# Substitutions in a nanobody directed at CutA

The surface that the nanobody covered on the bacterial divalent-cation tolerance protein CutA consisted mainly of two helices and the loop following the second. It combined alanine- and leucine-rich patches with charged and polar side chains. All structures and binding effects described here were inferred by computation, not observed in experiments.

Target sequence: MAQPLTLCLTTEASEAQAEALAQALVERGLAACVALTPMRSLYRWRGTLERSQEVQLLIKTSPSRLAELEAAVRQLHSYDTPEWIHWPAEASAAYGAWVAEGCS

Starting nanobody sequence: QVQLVESGGGLVQAGGSLRLSCAASGFISKKSITYWYRQAPGKEREWVAAITYDGGFTRYADSVKGRFTISRDNAKNTVYLQMNSLKPEDTAVYYCNVLIFEDWPNIEDYWGQGTQVTVSA

Modelled complex:
């Protein structure tokens, strides 16, 4: 019924950088799918409220590829200290199988 | 073109140690990640360890954590895998892999020929 997968979030500075990173991850089989979403970010940086336009990457991968994926993202990301948030999730059997196959 | 050559494999008794080397010829961009993989007979290739270009970030498969250490010497263009407390289950051909992201959409994926590690009981 339910099948486990791992979801990961990171954010790139531009559409081009987000697409390049997503393509690298999918082509290597480190992710089955990466959803790209334009976003506006507000955050405090060195005491100042900053605003930026970025692209969020929602990465759908298998639990067994997570450590390998993290190393790739850390090295290939445009930021020196990229956002990296991940959590386990349950998927429908069909979707989870598709993700597992894409990451095999 | 990048060529990768693994060395340091061999036969060792359980509990022993080996140090594998992956020497690269050619230029390796800072936008690259180096992996070690292994493949035992009749099994799928499995990931073992990863190291970033500057060596500051490493990750390991659960099966080798605490026993294996990945490191690099950029002056020699070489990545190492120190394998301690070896078990018969570590018997495999070990492969070095470098993934280089230089220009969108170009992803370069280089593999060495592999080096055999055999751990006797």
């Amino acid at each position: 019924m339910a099948q486990p997968l791992t979801l990961c979030l990171t954010t790139e500075a531009s559409e081009a950088q987000a697409e390049a990173l997503a393509q690298a991850l999918v082509e290597r089989g480190l992710a089955a799918c990466v959803a790209l979403t334009p976003m506006r970010s507000l955050y405090r940086w060195r005491g100042t409220l900053e605003r930026s336009q970025e692209v969020q990457l929602l990465i759908k991968t298998s639990p067994s590829r997570l450590a390998e994926l993290e190393a790739a993202v850390r090295q290939l990301h445009s930021y020196d200290t990229p956002e990296w948030i991940h959590w386990p999730a349950e998927a429908s059997a069909a979707y989870g199988a598709w993700v597992a196959e894409g990451c095999s | 073109q990048v060529q990768l050559v693994e060395s340091g494999g061999g036969l060792v008794q359980a509990g022993g140690s080996l140090r594998l080397s992956c020497a690269a010829s050619g230029f390796i961009s800072k936008k690259s990640i180096t992996y070690w993989y292994r493949q035992a007979p009749g099994k799928e290739r499995e990931w073992v360890a990863a190291i970033t270009y500057d060596g500051g970030f490493t990750r390991y498969a659960d099966s080798v954590k605490g026993r294996f250490t990945i490191s690099r010497d950029n002056a020699k263009n070489t990545v190492y895998l120190q394998m301690n407390s070896l078990k018969p289950e570590d018997t495999a051909v070990y492969y070095c892999n470098v993934l280089i992201f230089e220009d969108w959409p170009n992803i370069e994926d280089y593999w060495g020929q592999g080096t055999q590690v055999t751990v006797s009981a």

Residues were numbered sequentially along each chain, without an antibody numbering scheme. Each design was made from and compared with the reference, meaning the best design up to that point, initially the starting nanobody. All substitutions were in the binder.

## Design 1: L99->V

L99, in CDR3, packed against the target's R28. Shortening it to valine was predicted to impair binding, and the starting nanobody remained the reference. The variant had no reliable pose. Valine is also hydrophobic, but it may have been too short to reach the arginine.

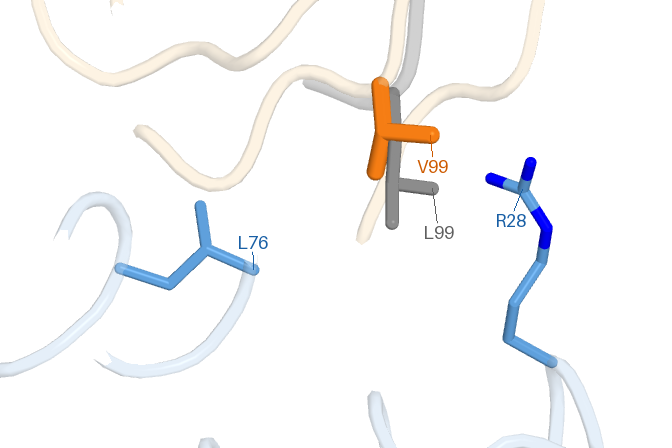
L99->V on the reference pose near R28 and L76, with the old side chain in gray, the new one in orange and target residues in blue. In every panel, a dashed line is a polar contact in that particular model; some don't hold up in repeat predictions, and the text doesn't count them.

## Design 2: K31->R, I100->E and F101->I

K31, in CDR1, formed a hydrogen bond to the backbone of the target's H77. In CDR3, I100 had no persistent contact, while F101 rested on the target's A20 and L76. Together, the three substitutions were predicted to improve binding, and this design became the reference.

R31 hydrogen-bonded to the backbone of the target's L76 and lay against L76 and S78. I101 retained the phenylalanine's partners and also reached the target's L21, whereas E100 stayed clear of the interface. Closer packing may have contributed, but no single substitution could be credited.

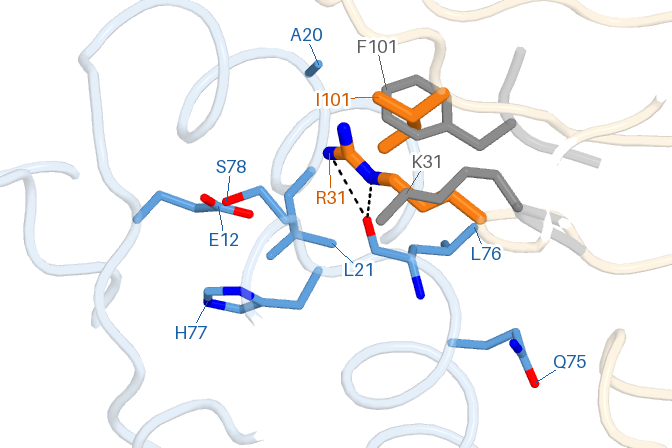
K31->R and F101->I with target residues including A20, L21, L76, H77 and S78.

## Design 3: L99->R

This substitution put arginine in place of the CDR3 leucine lying against the target's R28. It was predicted to be highly damaging and was discarded. No dependable binding pose emerged. A positive charge beside R28 would probably be repelled, and the leucine's nonpolar contact was given up as well.

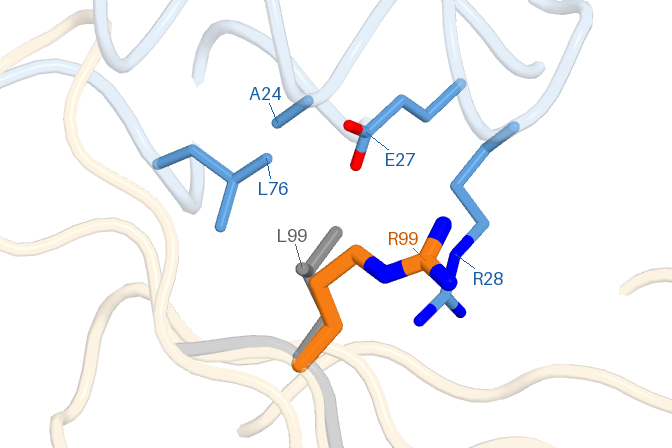
L99->R on the reference pose, with target A24, E27, R28 and L76.

## Design 4: R31->K, I101->F and P105->D

Two substitutions restored starting residues, replacing R31, which engaged the target's L76 and S78, and I101, which sat on A20, L21 and L76. The third replaced P105, a CDR3 residue that only grazed the target's A20. The combination was predicted to be neutral, so design 2 stayed as the reference.

K31 again bonded to the target's H77 backbone, F101 packed on A20, A24 and L76, and D105 found no lasting partner. Elsewhere, the binder's R59 gained contact with A67, while its L99 lost contact with R28. Either residue pair at 31 and 101 thus appeared workable, although offsetting effects could not be excluded.

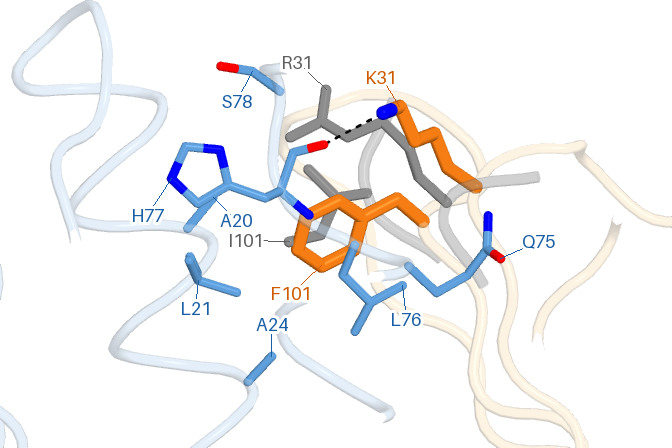
R31->K and I101->F with target residues including A20, A24, L76 and H77.

## Design 5: L99->V

Valine again replaced the leucine that contacted the target's R28, now in the background of design 2. This time the substitution was predicted to diminish binding sharply, and leucine was retained. The pose was again uncertain. Taken with the arginine variant, this suggested that the site needed both nonpolar character and sufficient reach.

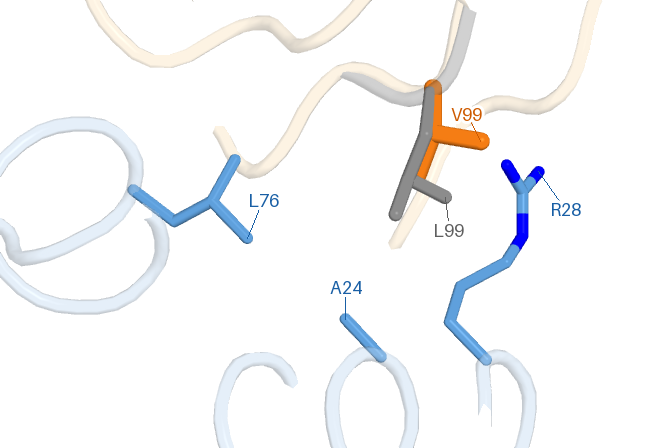
L99->V on the reference pose, beside target A24, R28 and L76.

## Design 6: Y35->E

Y35, in CDR1, also lay against the target's R28. Replacing it with glutamate was expected to hurt binding severely, and the reference was unchanged. The complex could not be modelled with confidence. Although glutamate complements arginine in charge, it probably could not replace the broad surface of an aromatic ring.

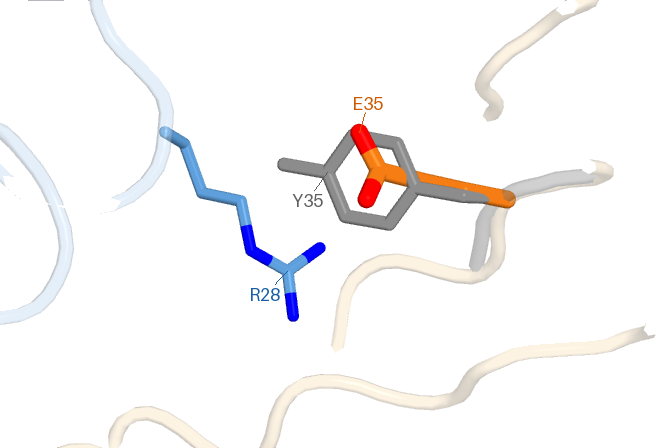
Y35->E on the reference pose, next to target R28.

## Design 7: Y35->R

The same tyrosine, in contact with the target's R28, was exchanged for arginine. This was predicted to be strongly deleterious, so Y35 was kept. No reliable pose was found. Repulsion may have played a part, but the losses with both charges pointed to removal of the ring as the shared cause.

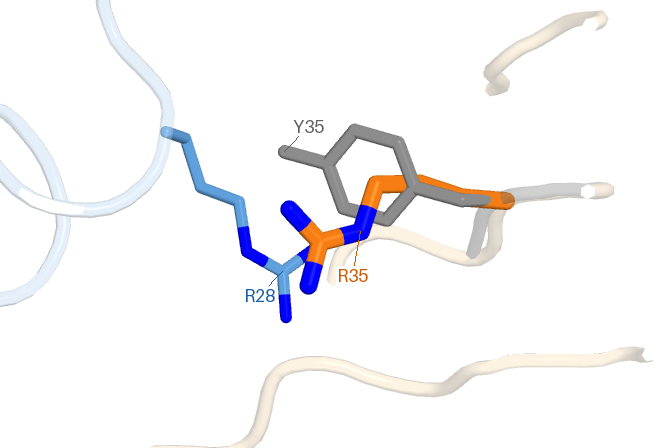
Y35->R on the reference pose, next to target R28.

## Design 8: R59->N

R59, in CDR2, formed a salt bridge with the target's E68 and packed against E68 and R65, despite sharing the latter's charge. Asparagine here was predicted to impair binding and was not adopted. N59 merely brushed the target's A67. The salt bridge and packing apparently outweighed the cost of placing two arginines close together.

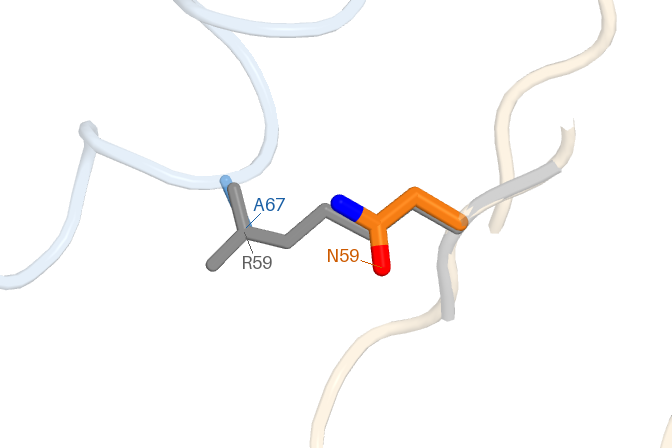
R59->N near target A67, with the earlier binder overlaid on the new pose.

## Design 9: D109->K

D109, in CDR3, made a salt bridge with the target's R28. Reversing its charge was predicted to be very damaging, and design 2 remained the reference. The variant could not be placed reliably on the target. Lysine presumably turned an attraction into a repulsion, again implicating R28 as an anchor for the binder.

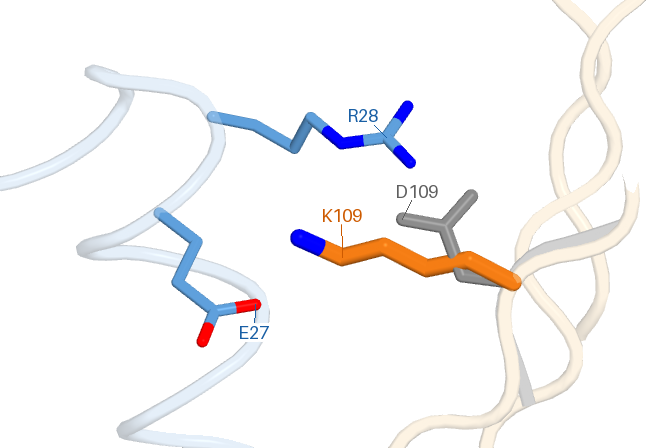
D109->K on the reference pose, with target E27 and R28.

## Design 10: K30->R

K30, in CDR1, formed a salt bridge with the target's D80 and a hydrogen bond from its own backbone to Q75. Substitution with arginine was predicted to boost binding, making this design the reference.

R30 kept the salt bridge but not the bond to Q75, and the neighboring R31 gained a hydrogen bond to the target's Q17. Arginine's guanidinium group may have suited the aspartate better, or the benefit may have come through R31.

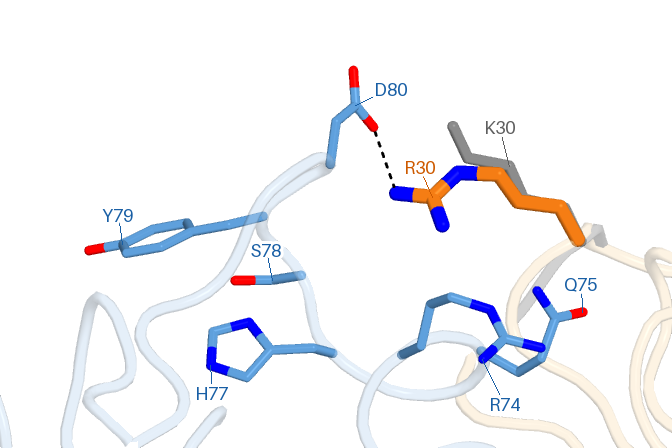
K30->R with target Q75, H77, S78 and D80 among the residues drawn.

## Design 11: R31->A

R31 now hydrogen-bonded to the target's Q17 and the L76 backbone, and packed against L76 and S78. Truncation to alanine was expected to hurt binding greatly and was rejected. No trustworthy pose remained. Both lysine and arginine had reached backbone carbonyls at the end of the target's second helix, so the position probably required a long, positively charged hydrogen-bond donor.

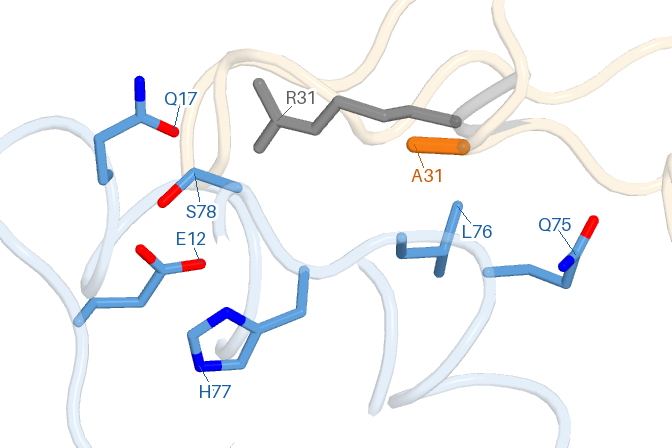
R31->A on the reference pose, with target residues including Q17, L76, H77 and S78.

## Design 12: T52->N

T52, in CDR2, sat against A71 and Q75 on the target's second helix. With asparagine in its place, binding was predicted to be heavily impaired, and threonine was retained. The pose was poorly defined. Asparagine is more polar and lacks threonine's methyl group, which may have made it a poor fit against the alanine.

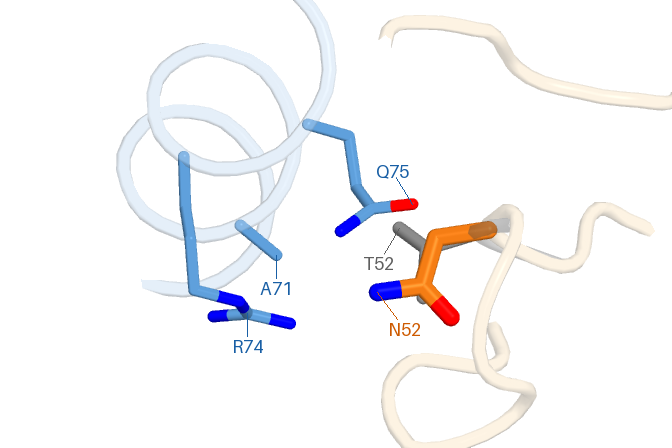
T52->N on the reference pose, near target A71, R74 and Q75.

## Design 13: P105->A

In the current reference, P105 of CDR3 packed on A16 and Q17 of the target's first helix. Alanine at this position was predicted to be advantageous, and the design became the new reference.

A105 touched the same residues, while the binder's R31 gained a hydrogen bond to the target's H77 backbone. The local contacts did not explain the gain. Removing proline's backbone constraint may have let CDR3 settle more favorably.

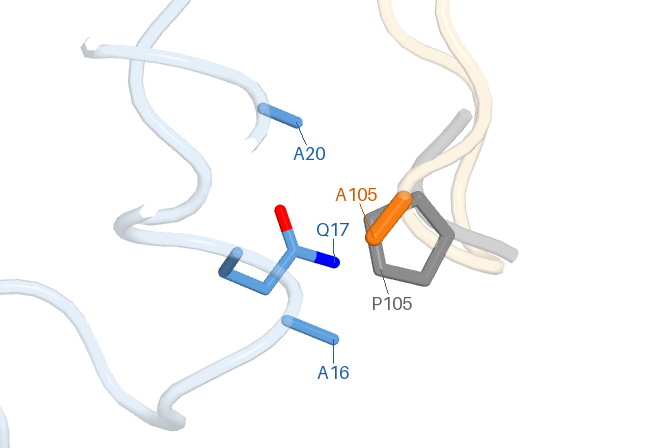
P105->A beside target A16, Q17 and A20.

## Design 14: D54->W

D54, in CDR2, formed a salt bridge with the target's R74, packed against Q75 and hydrogen-bonded to it through the binder's backbone. Tryptophan here was predicted to be severely deleterious and was not carried forward. The model gave no dependable pose. The substitution removed the charge partner of R74, and the bulky indole may also have crowded Q75.

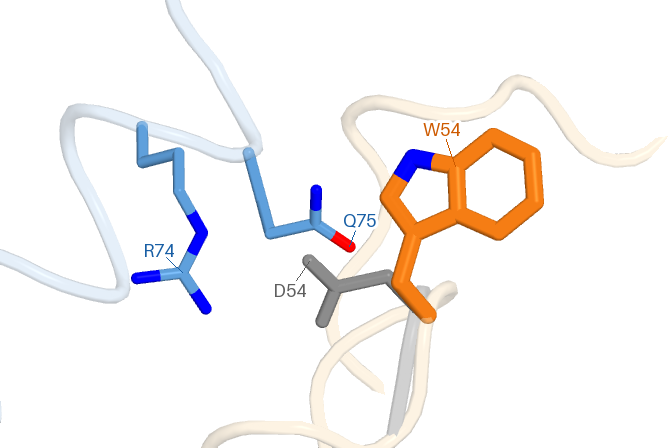
D54->W on the reference pose, with target R74 and Q75.

## Design 15: S32->Q

S32, in CDR1, made only glancing contact with the target's Q75 and L76. Glutamine was predicted to be tolerated, with no appreciable change in binding, so design 13 remained the reference. Q32 touched the same residues just as lightly, and the binder's R31 no longer packed on H77. The longer side chain apparently found nothing useful to engage.

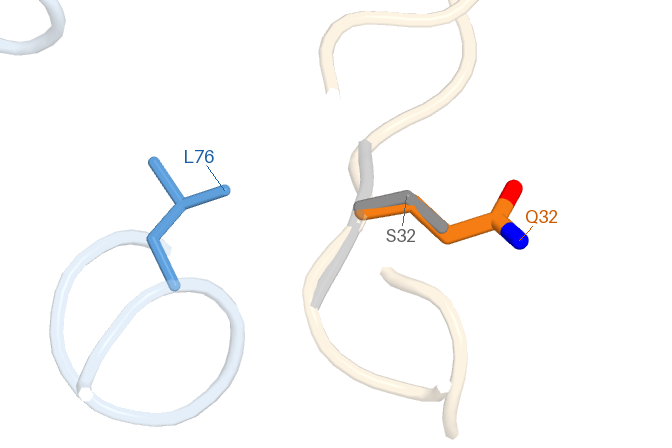
S32->Q near target L76.

## Design 16: W104->H

W104, in CDR3, only skimmed the target's Q17. Its replacement by histidine was predicted to diminish binding substantially, and tryptophan was kept.

H104 had no persistent contact, and the binder shifted on the target. In CDR1, R30 lost its salt bridge with the target's D80 and its hydrogen bonds to the H77 and S78 backbone. The tryptophan's slight contact could not account for this, so it may instead have supported the binder's loop conformation.

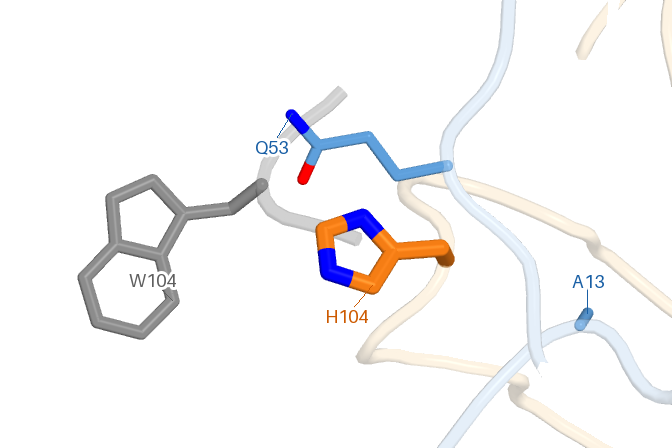
W104->H with target A13 and Q53, the earlier binder being overlaid on the new pose.

## Design 17: E102->D

E102, in CDR3, also made only marginal contact with the target's Q17. Shortening it to aspartate was predicted to be beneficial, and this design became the reference. D102 remained at the margin of Q17, and the binder's R30 lost its hydrogen bond to the target's H77 backbone. These contacts offered no explanation for the gain, which may have arisen within CDR3.

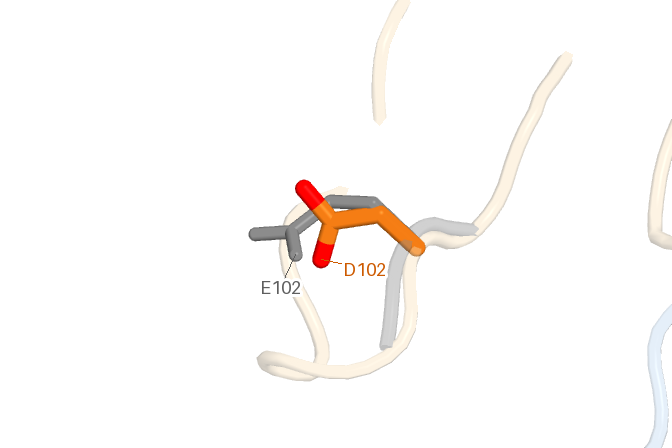
E102->D, with no target residue near enough to be drawn.

## The resulting design

Design 17 was the best overall, carrying K30->R, K31->R, I100->E, F101->I, E102->D and P105->A. It was predicted to bind far better than the starting nanobody, and its interface was modelled with confidence.

Final nanobody sequence: QVQLVESGGGLVQAGGSLRLSCAASGFISRRSITYWYRQAPGKEREWVAAITYDGGFTRYADSVKGRFTISRDNAKNTVYLQMNSLKPEDTAVYYCNVLEIDDWANIEDYWGQGTQVTVSA

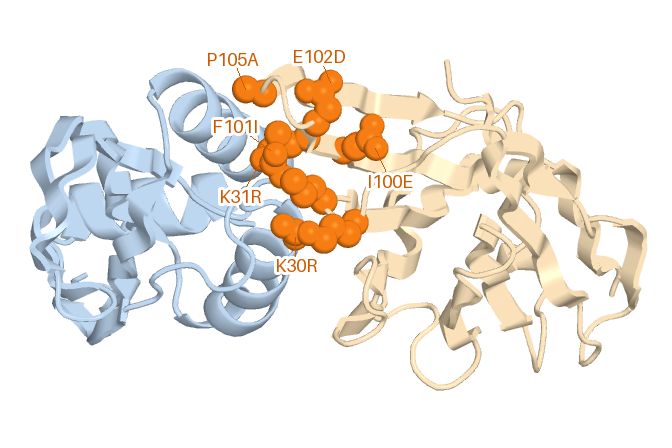
The final complex, with the target in pale blue, the binder in pale orange and side chains that differ from the start as orange spheres.

## Features favored by the target

The predictions favored surrounding the target's R28 with an aromatic ring at binder position 35, a leucine at 99 and an acid at 109. Along the second helix, they favored a compact threonine at 52 against A71, an aspartate at 54 for R74 and an arginine at 59 for E68. At the end of that helix and the adjoining loop, long basic side chains were preferred: arginine at 30 for D80, and arginine or lysine at 31 for the target's backbone.

In CDR3, either isoleucine or phenylalanine at 101 covered the target's nonpolar A20 and L76. The predictions also favored alanine over proline at 105, aspartate over glutamate at 102, and keeping W104 despite its minimal contact. They argued against positive charge near R28, an acid in place of Y35, shorter side chains at 31, 59 or 99, a more polar residue at 52, and a bulky aromatic at 54.